The target was a BolA family transcriptional regulator from Myxococcia, possibly a single domain of the full protein. The site was a surface where helices, strands and connecting loops met, and the binder was a nanobody (VHH).

Target sequence: MYGFIEQKLNQAFPDSQIDIRDTTGGGDHFAVEIESSAFEGKSRIEQHRMVYDALGERVGHEIHALALRTKCPS

Starting nanobody: QVQLVESGGGLVQPRGSLRLSCAASGFTYLISIVSWYRQAPGKEREMVSTIEIGDGSTNYSDSVKGRFTISRDNAKNTVYLHMNSLKPEDTAVYYCNALAGRRYPWGQGTQVTVSS

Predicted structure:
């Protein structure tokens, strides 16, 4: 799942800075921090929805748990 | 799946206080943002407050800033809305909502009535 998350987020947010951690080592629990200019002017809810939409149907399945933080560039 | 149950609504005097609770159960591992909304009769549902689970960041609508506080008890999977200095215009059904991955469940609502 690490490679899948990396690939999908880079495709959806090509100017982003992405930190992905497999928090258990089991390939299904992740912490993701993503900074992207695409989030500027968006509500926090909208920013999170954009990330979940990029990851798609595997959220809640192969991606069993996801601790998500979104940031706008400083 | 995620279920949300609100509680703590009721009748209160102006300038009084209430604490609402939003208890989450089921598959809570994907909840990233919890929000309170309210809807008064004949009006659109409006955002009141949000809390981000990851870093505890909060946001408030202008109409409630300085009077309402959102907080979370991680051990209980419960989000609170502490309402102070209540006004008749705060009368509404209060709903909690969670962003849980690609799902966006709502609670059933709890009535808050501030007597004039």
């Amino acid at each position: 799942m690490y490679g899948f998350i990396e690939q999908k987020l880079n495709q959806a947010f090509p100017d982003s800075q992405i930190d992905i951690r497999d928090t258990t080592g089991g390939g299904d629990h992740f912490a993701v921090e993503i900074e992207s200019s695409a989030f500027e002017g968006k509500s926090r809810i909208e920013q999170h929805r954009m990330v979940y939409d990029a990851l798609g149907e595997r959220v809640g399945h192969e991606i069993h748990a996801l601790a998500l933080r979104t940031k706008c560039p400083s | 799946q995620v279920q949300l149950v609100e509680s703590g609504g009721g009748l209160v005097q102006p300038r009084g206080s209430l604490r609402l609770s939003c208890a989450a159960s089921g598959f809570t591992y994907l909840i990233s943002i919890v929000s309170w909304y309210r809807q008064a009769p004949g009006k659109e549902r409006e955002m009141v407050s949000t809390i981000e689970i990851g870093d505890g960041s909060t946001n408030y609508s202008d109409s409630v800033k300085g009077r309402f506080t959102i907080s979370r008890d991680n051990a209980k999977n419960t989000v609170y809305l502490h309402m102070n200095s209540l006004k008749p215009e705060d009368t509404a059904v209060y709903y909690c909502n969670a962003l849980a991955g690609r799902r966006y469940p709502w609670g059933q609502g709890t009535q808050v009535t501030v007597s004039s």

Numbering ran sequentially along each chain, without an antibody scheme. The target's helices contributed R44, I45, H48, R49, Y52 and D53 to the site. Its strands supplied H29 and the stretch from A65 to T70, and its loops added G56, E57, V59, G60, I63 and H64.

All structures and outcomes here were computed, and no affinity was measured in an experiment. Each candidate was built on the incumbent, the best design up to that point, and compared with it.

The first candidate carried G54E in CDR2, where the glycine had only grazed the target's R69. It was predicted to bind far better and became the incumbent. The glutamate packed against R69, and the binder's Y104 also came to rest against the target's R49. The likely benefit was a side chain that could reach the strand surface, as glycine could not. The opposite charges were compatible, but the modelled contact was packing rather than a salt bridge.

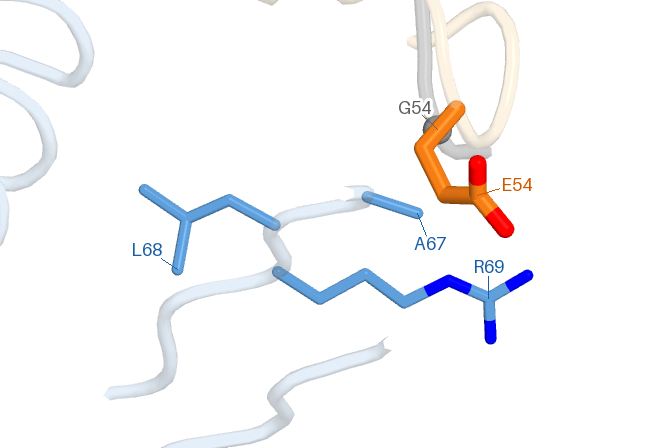
G54E beside the target's A67, L68 and R69, with the old side chain gray, the new one orange and target residues blue. Here and below, any dashes link polar atoms that lie close in one sampled model; some don't hold up in repeat predictions, and the text doesn't count them.

L99N and Y104Q were tried together in CDR3. L99 had lain against the target's I45, H48, R49 and Y52, while Y104 had packed on I45 and R49 and hydrogen-bonded to the latter. The result was a large predicted loss. N99 made a hydrogen bond to the I45 backbone and Q104 kept one to R49, but the packing at both positions disappeared. In CDR1, L30 and S32 gained contacts with the target's Y52, and L30 left A65. Stripping nonpolar cover from I45 at both positions at once may have been the cost, though neither substitution could be blamed individually.

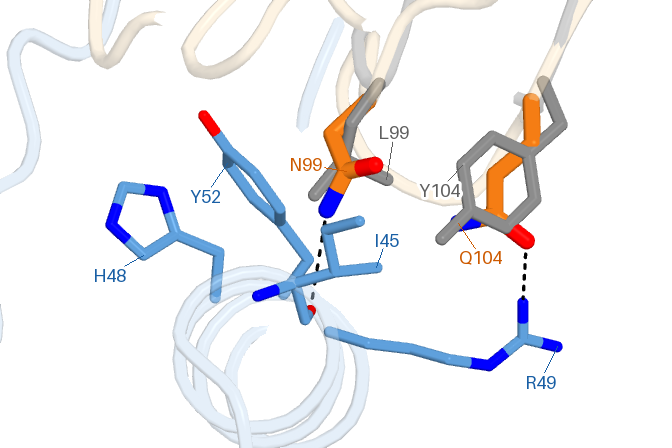
L99N and Y104Q with the target's I45, H48, R49 and Y52.

Another pair combined I33L in CDR1 with R102Y in CDR3. The isoleucine had sat against the target's R44, I45 and H48, and the arginine against Y52 and G56. This candidate was expected to reduce affinity sharply. It could not be placed reliably on the target, so there were no new contacts to read, and the pairing left open whether the altered branching at 33 did any harm.

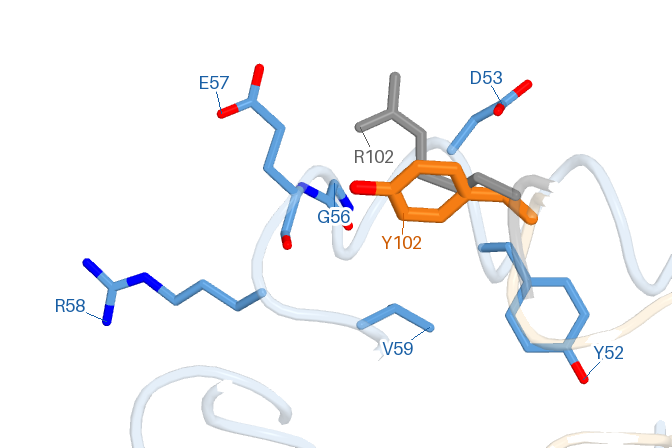
R102Y near the target's Y52, D53 and G56 to V59, with the variant laid onto the earlier design's pose.

G101K put a long, charged side chain at a CDR3 position that had just brushed the target's Y52 and V59. Predicted binding was much worse, and no dependable binding geometry emerged. There may have been too little room for lysine, or the loop may have needed a backbone shape that glycine adopts most easily.

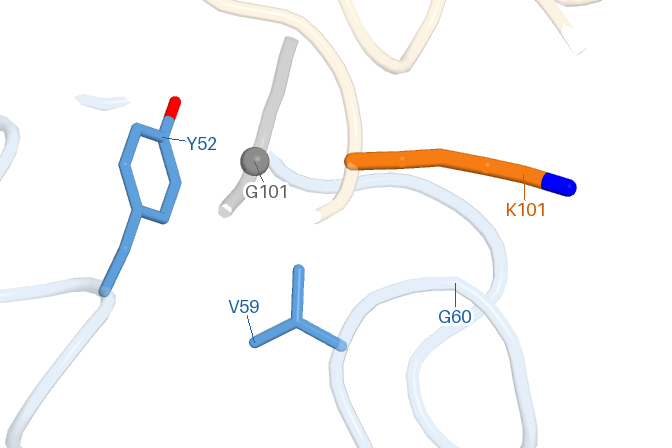
G101K near the target's Y52, V59 and G60, with the variant overlaid on the earlier design's pose.

Y104E replaced the tyrosine that packed on the target's I45 and R49 and hydrogen-bonded to R49. The substitution was expected to enhance affinity, and it was carried forward alongside G54E. The glutamate formed a salt bridge with R49, while the binder's L30 picked up contact with the target's G60. Pairing with the arginine's positive charge apparently more than repaid the loss of the aromatic ring.

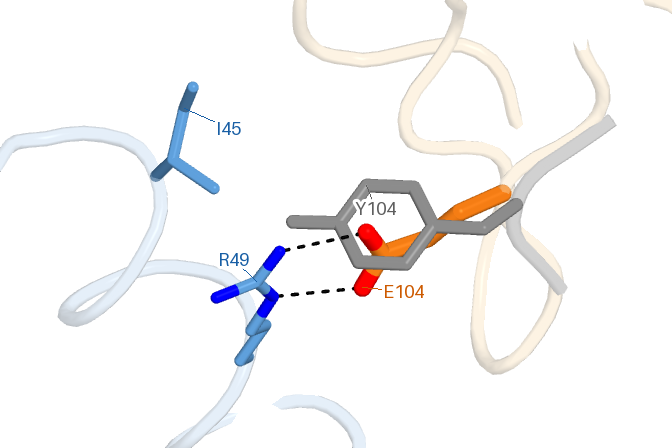
Y104E with the target's I45 and R49.

The next candidate changed CDR1 with F27T and I33D. F27 had rested on the target's H64, and I33 on R44, I45 and H48. A large loss of affinity was predicted, with no trustworthy model of the complex. Putting a carboxylate against the nonpolar I45 was a plausible cause, even with R44 nearby, but its effect could not be separated from removal of the phenylalanine.

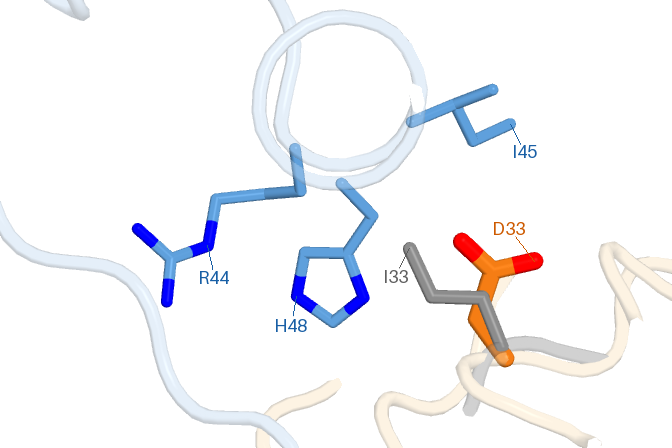
I33D near the target's R44, I45 and H48, with the variant placed on the earlier design's pose.

S35E lengthened a CDR1 serine that had made only marginal contact with the target's I45. The candidate was predicted to bind far worse. The glutamate still scarcely reached I45, and the binder's L30 lost its contact with G60. Those small changes did not explain so large a drop, although a partly buried charge without a partner might have.

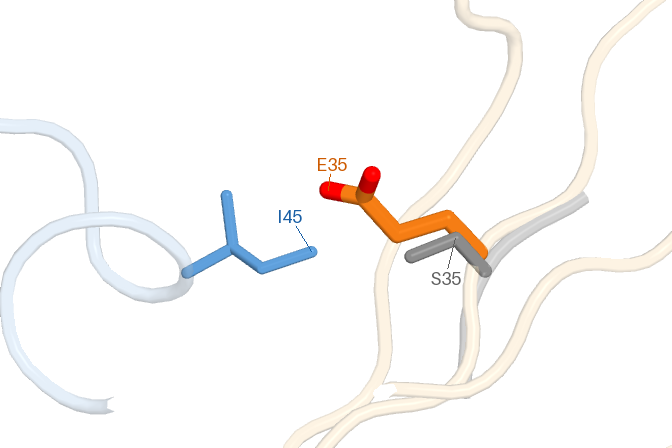
S35E beside the target's I45.

F27Q and L30F came together in CDR1, where F27 had touched the target's H64 and L30 had packed on V59, G60 and A65. Predicted affinity was essentially unchanged, and the incumbent stayed. Q27 hydrogen-bonded to the G60 backbone. F30 kept the packing on V59 and G60, and its backbone bonded to the target's Y52. The binder's Y29 also formed a backbone-to-backbone hydrogen bond with L66. The new bonds may simply have offset the packing given up on H64 and A65.

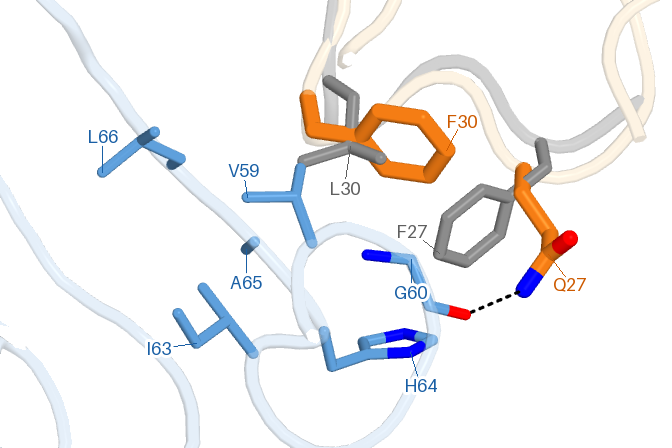
L30F and F27Q with the target's V59, G60 and I63 to L66.

L99H was then paired with G101K. The leucine had covered the target's I45, H48, R49 and Y52, and the glycine had lain at the fringe of Y52 and V59. The pair was expected to reduce affinity greatly, and the modelled placement was uncertain. Because G101K had produced a large predicted loss alone, this result said little about histidine at 99.

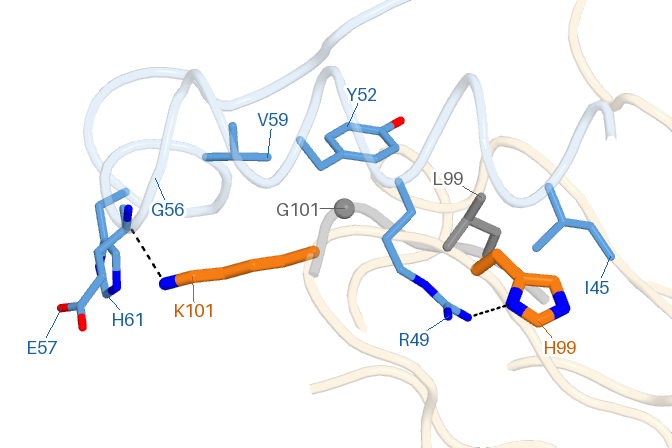
L99H and G101K among the target's I45, R49, Y52, G56, E57, V59 and H61.

R102Y was tried by itself, replacing the arginine that lay along the target's Y52 and G56. It gave a large predicted loss. The tyrosine packed on E57 instead, abandoning both earlier contacts. Arginine's flexible chain probably fitted this surface better than a rigid ring, and its charge may have suited the nearby acidic D53 and E57. This substitution could have accounted for the earlier result with I33L, leaving that leucine unjudged.

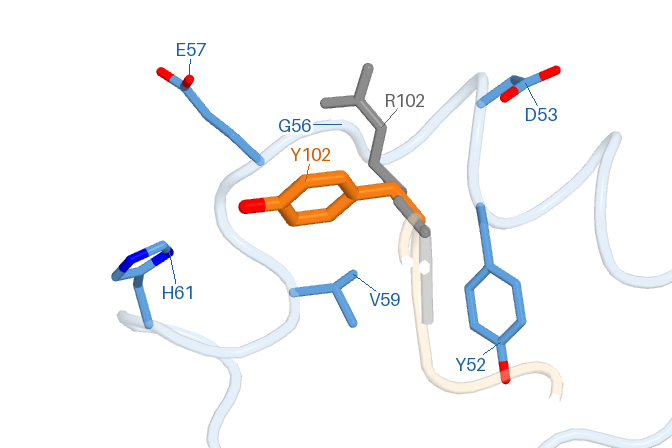
R102Y with the target's Y52, D53, G56, E57, V59 and H61.

G101V and E104Q altered the glycine skirting the target's Y52 and V59 and the glutamate paired with R49. The candidate was predicted to bind much worse, and no convincing arrangement of the two proteins was found. Valine would restrict the loop's backbone, and neutral glutamine could not form the salt bridge. Either or both could have been responsible.

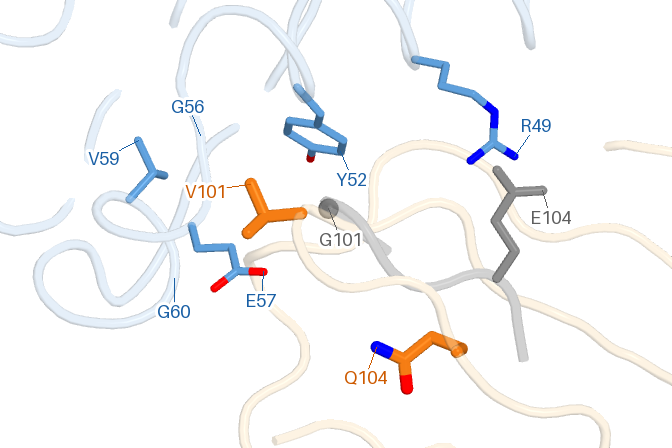
G101V and E104Q with the target's R49, Y52, G56, E57, V59 and G60.

S32L exchanged a CDR1 serine that hydrogen-bonded to the target's H48 and Y52. Predicted affinity fell steeply. The leucine packed on H48, Y52, L66 and L68, but could not make the hydroxyl's bonds. Elsewhere the binder's L30 came off G60, E54 off R69 and L99 off I45. The larger side chain seemed to act as a wedge, making local contacts while loosening all three CDRs.

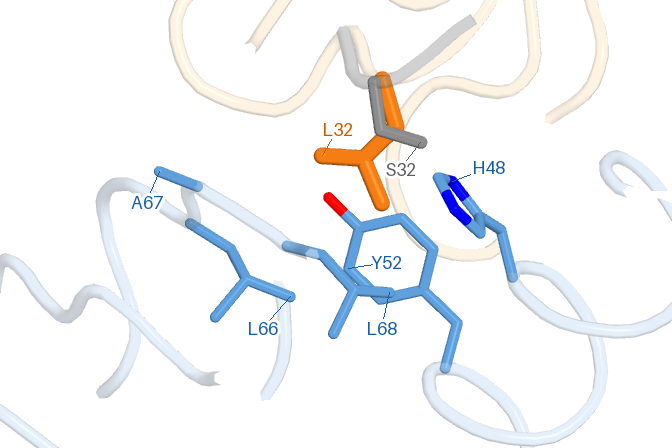
S32L with the target's H48, Y52, L66, A67 and L68.

A further candidate joined E52P in CDR2 to L99H in CDR3. The binder's E52 had packed on the target's R44 and formed a salt bridge with it, while L99 had contacted I45, H48, R49 and Y52. The outcome was a predicted gain, and both substitutions entered the incumbent. P52 still packed on R44, and H99 touched only I45. Elsewhere the binder's Y29 made the backbone hydrogen bond with L66, L30 reached H64 and E54 reached A67. The binder's D55 gave up a salt bridge with R69 and, in this design, paired with R44. Proline may have stiffened CDR2, or the pair may have let the nanobody settle closer to the strand, but the credit could not be divided.

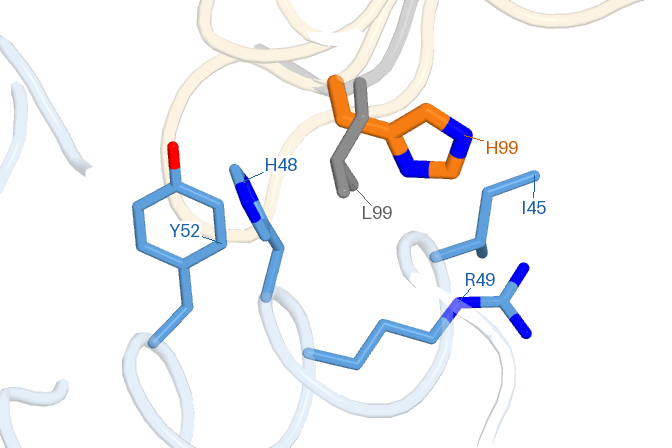
L99H with the target's I45, H48, R49 and Y52.

E54F replaced the glutamate that by then lay across the target's A67, L68 and R69. The candidate was predicted to bind about as well as the incumbent and was not adopted. Phenylalanine packed on A67 and R69, and the binder's T50 gained contact with I45. That an uncharged ring served equally well suggested that position 54 contributed mainly by covering the strand.

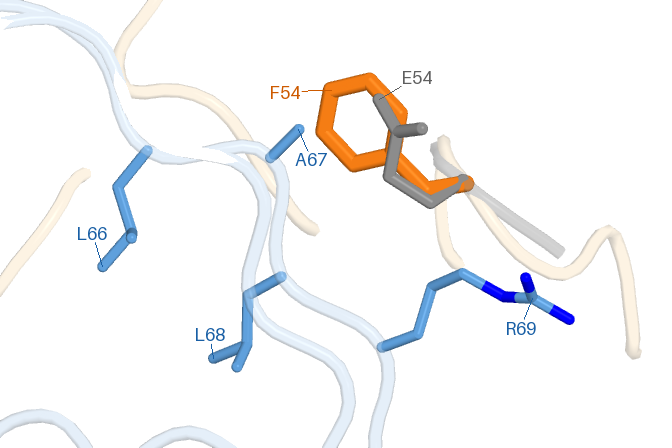
E54F against the target's L66, A67, L68 and R69.

E54F was also combined with R103H, changing both the glutamate on the target's A67, L68 and R69 and a CDR3 arginine that had no stable contact. Again no appreciable change in affinity was predicted, and the incumbent remained. F54 and T50 behaved as before, the binder's L30 lost A65, and H103 found no lasting partner. Comparison with E54F alone suggested that the change at 103 mattered little.

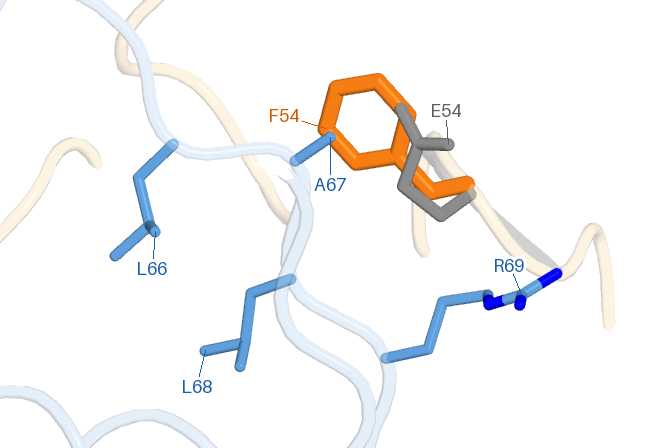
E54F, in the candidate that also carried R103H, with the target's L66 to R69.

E104L put a hydrophobic side chain in place of the glutamate that formed the salt bridge with the target's R49. It was expected to reduce affinity severely, and the complex could no longer be modelled with confidence. Leucine offered R49 neither a charge nor a hydrogen bond, whereas even the original tyrosine had supplied the latter. That probably explained the result.

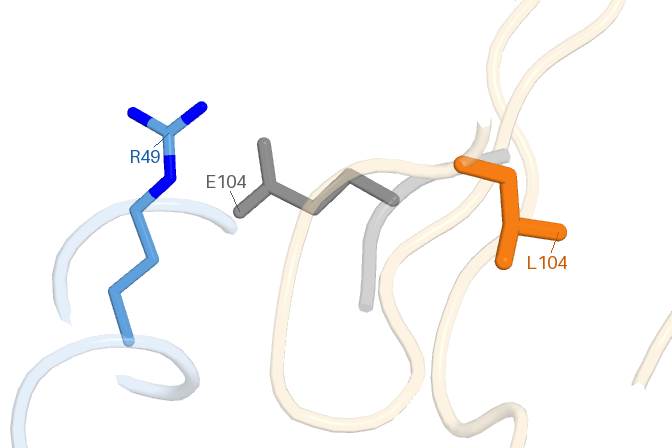
E104L near the target's R49, with the variant superposed on the earlier design's pose.

H99V changed the histidine that rested on the target's I45. Predicted binding stayed about level, so histidine was retained. Valine packed on I45 and the target's Y52. In CDR1, F27 regained H64 and L30 moved from H64 to V59, while Y29 lost its backbone bond to L66. The gains and losses appeared to balance, implying that histidine's particular chemistry was not required.

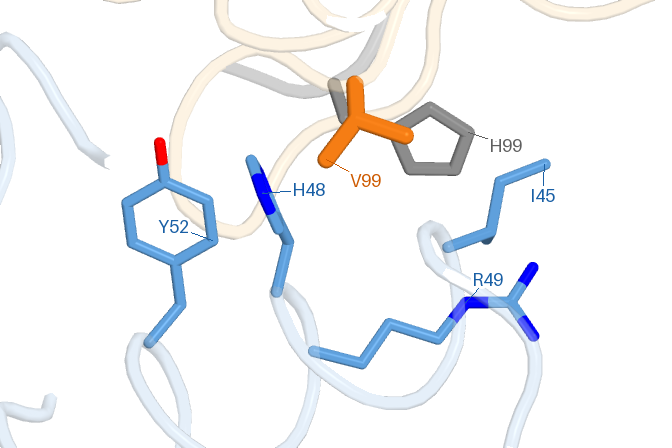
H99V with the target's I45, H48, R49 and Y52.

Y29H substituted the CDR1 tyrosine that packed on the target's A65 and bonded through its backbone to L66. It made no real difference to predicted affinity and was not kept. Histidine preserved both interactions, presumably because a smaller ring could still cover A65 and the hydrogen bond did not involve the side chain.

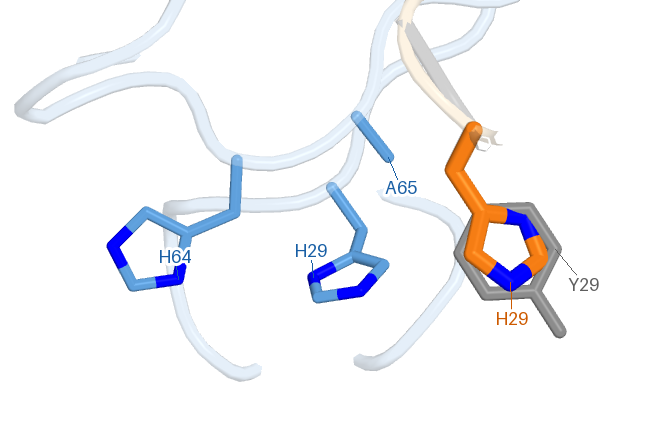
The binder's Y29H with the target's own H29, H64 and A65.

The best design overall carried E52P, E54 from G54E, H99 from L99H and E104 from Y104E. It was predicted to bind far better than the starting nanobody, and its interface was modelled with confidence.

Final nanobody: QVQLVESGGGLVQPRGSLRLSCAASGFTYLISIVSWYRQAPGKEREMVSTIPIEDGSTNYSDSVKGRFTISRDNAKNTVYLHMNSLKPEDTAVYYCNAHAGRREPWGQGTQVTVSS

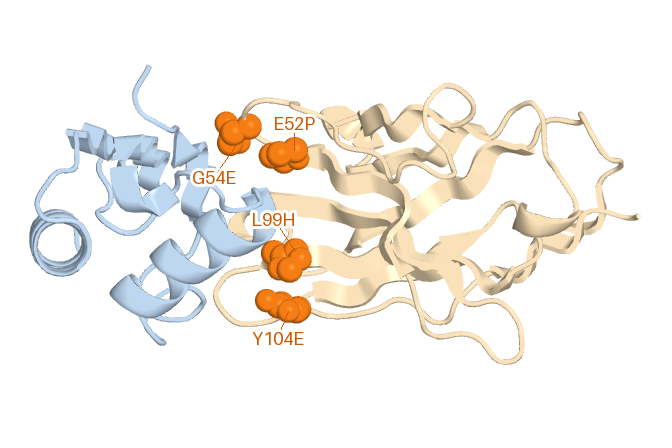
The whole final complex, with the target pale blue, the binder pale orange and the side chains that differ from the start shown as orange spheres.

Taken together, the predictions favored a binder that gripped the helix from the target's R44 to Y52 while also covering the neighboring strand. On the helix, they favored a small hydrogen-bonding serine at binder position 32 for H48 and Y52, glutamate at 104 for R49, and arginine at 102 along Y52 and G56. I33 packed on R44, I45 and H48, although it was never varied alone. Position 99 packed on I45, with histidine and valine about equal. The target's R44 was met by P52 and D55, so an acid at 52 was dispensable in that setting.

On the strand side, the predictions favored a substantial side chain at binder position 54 to cover A67 and R69, either glutamate or phenylalanine. Tyrosine or histidine served at 29 against A65, with L30 packing nearby. They argued against leucine's bulk at 32, an acid at 35, tyrosine at 102 and a purely hydrophobic side chain at 104. They also favored keeping glycine at 101, since every candidate that replaced it was predicted to bind far worse.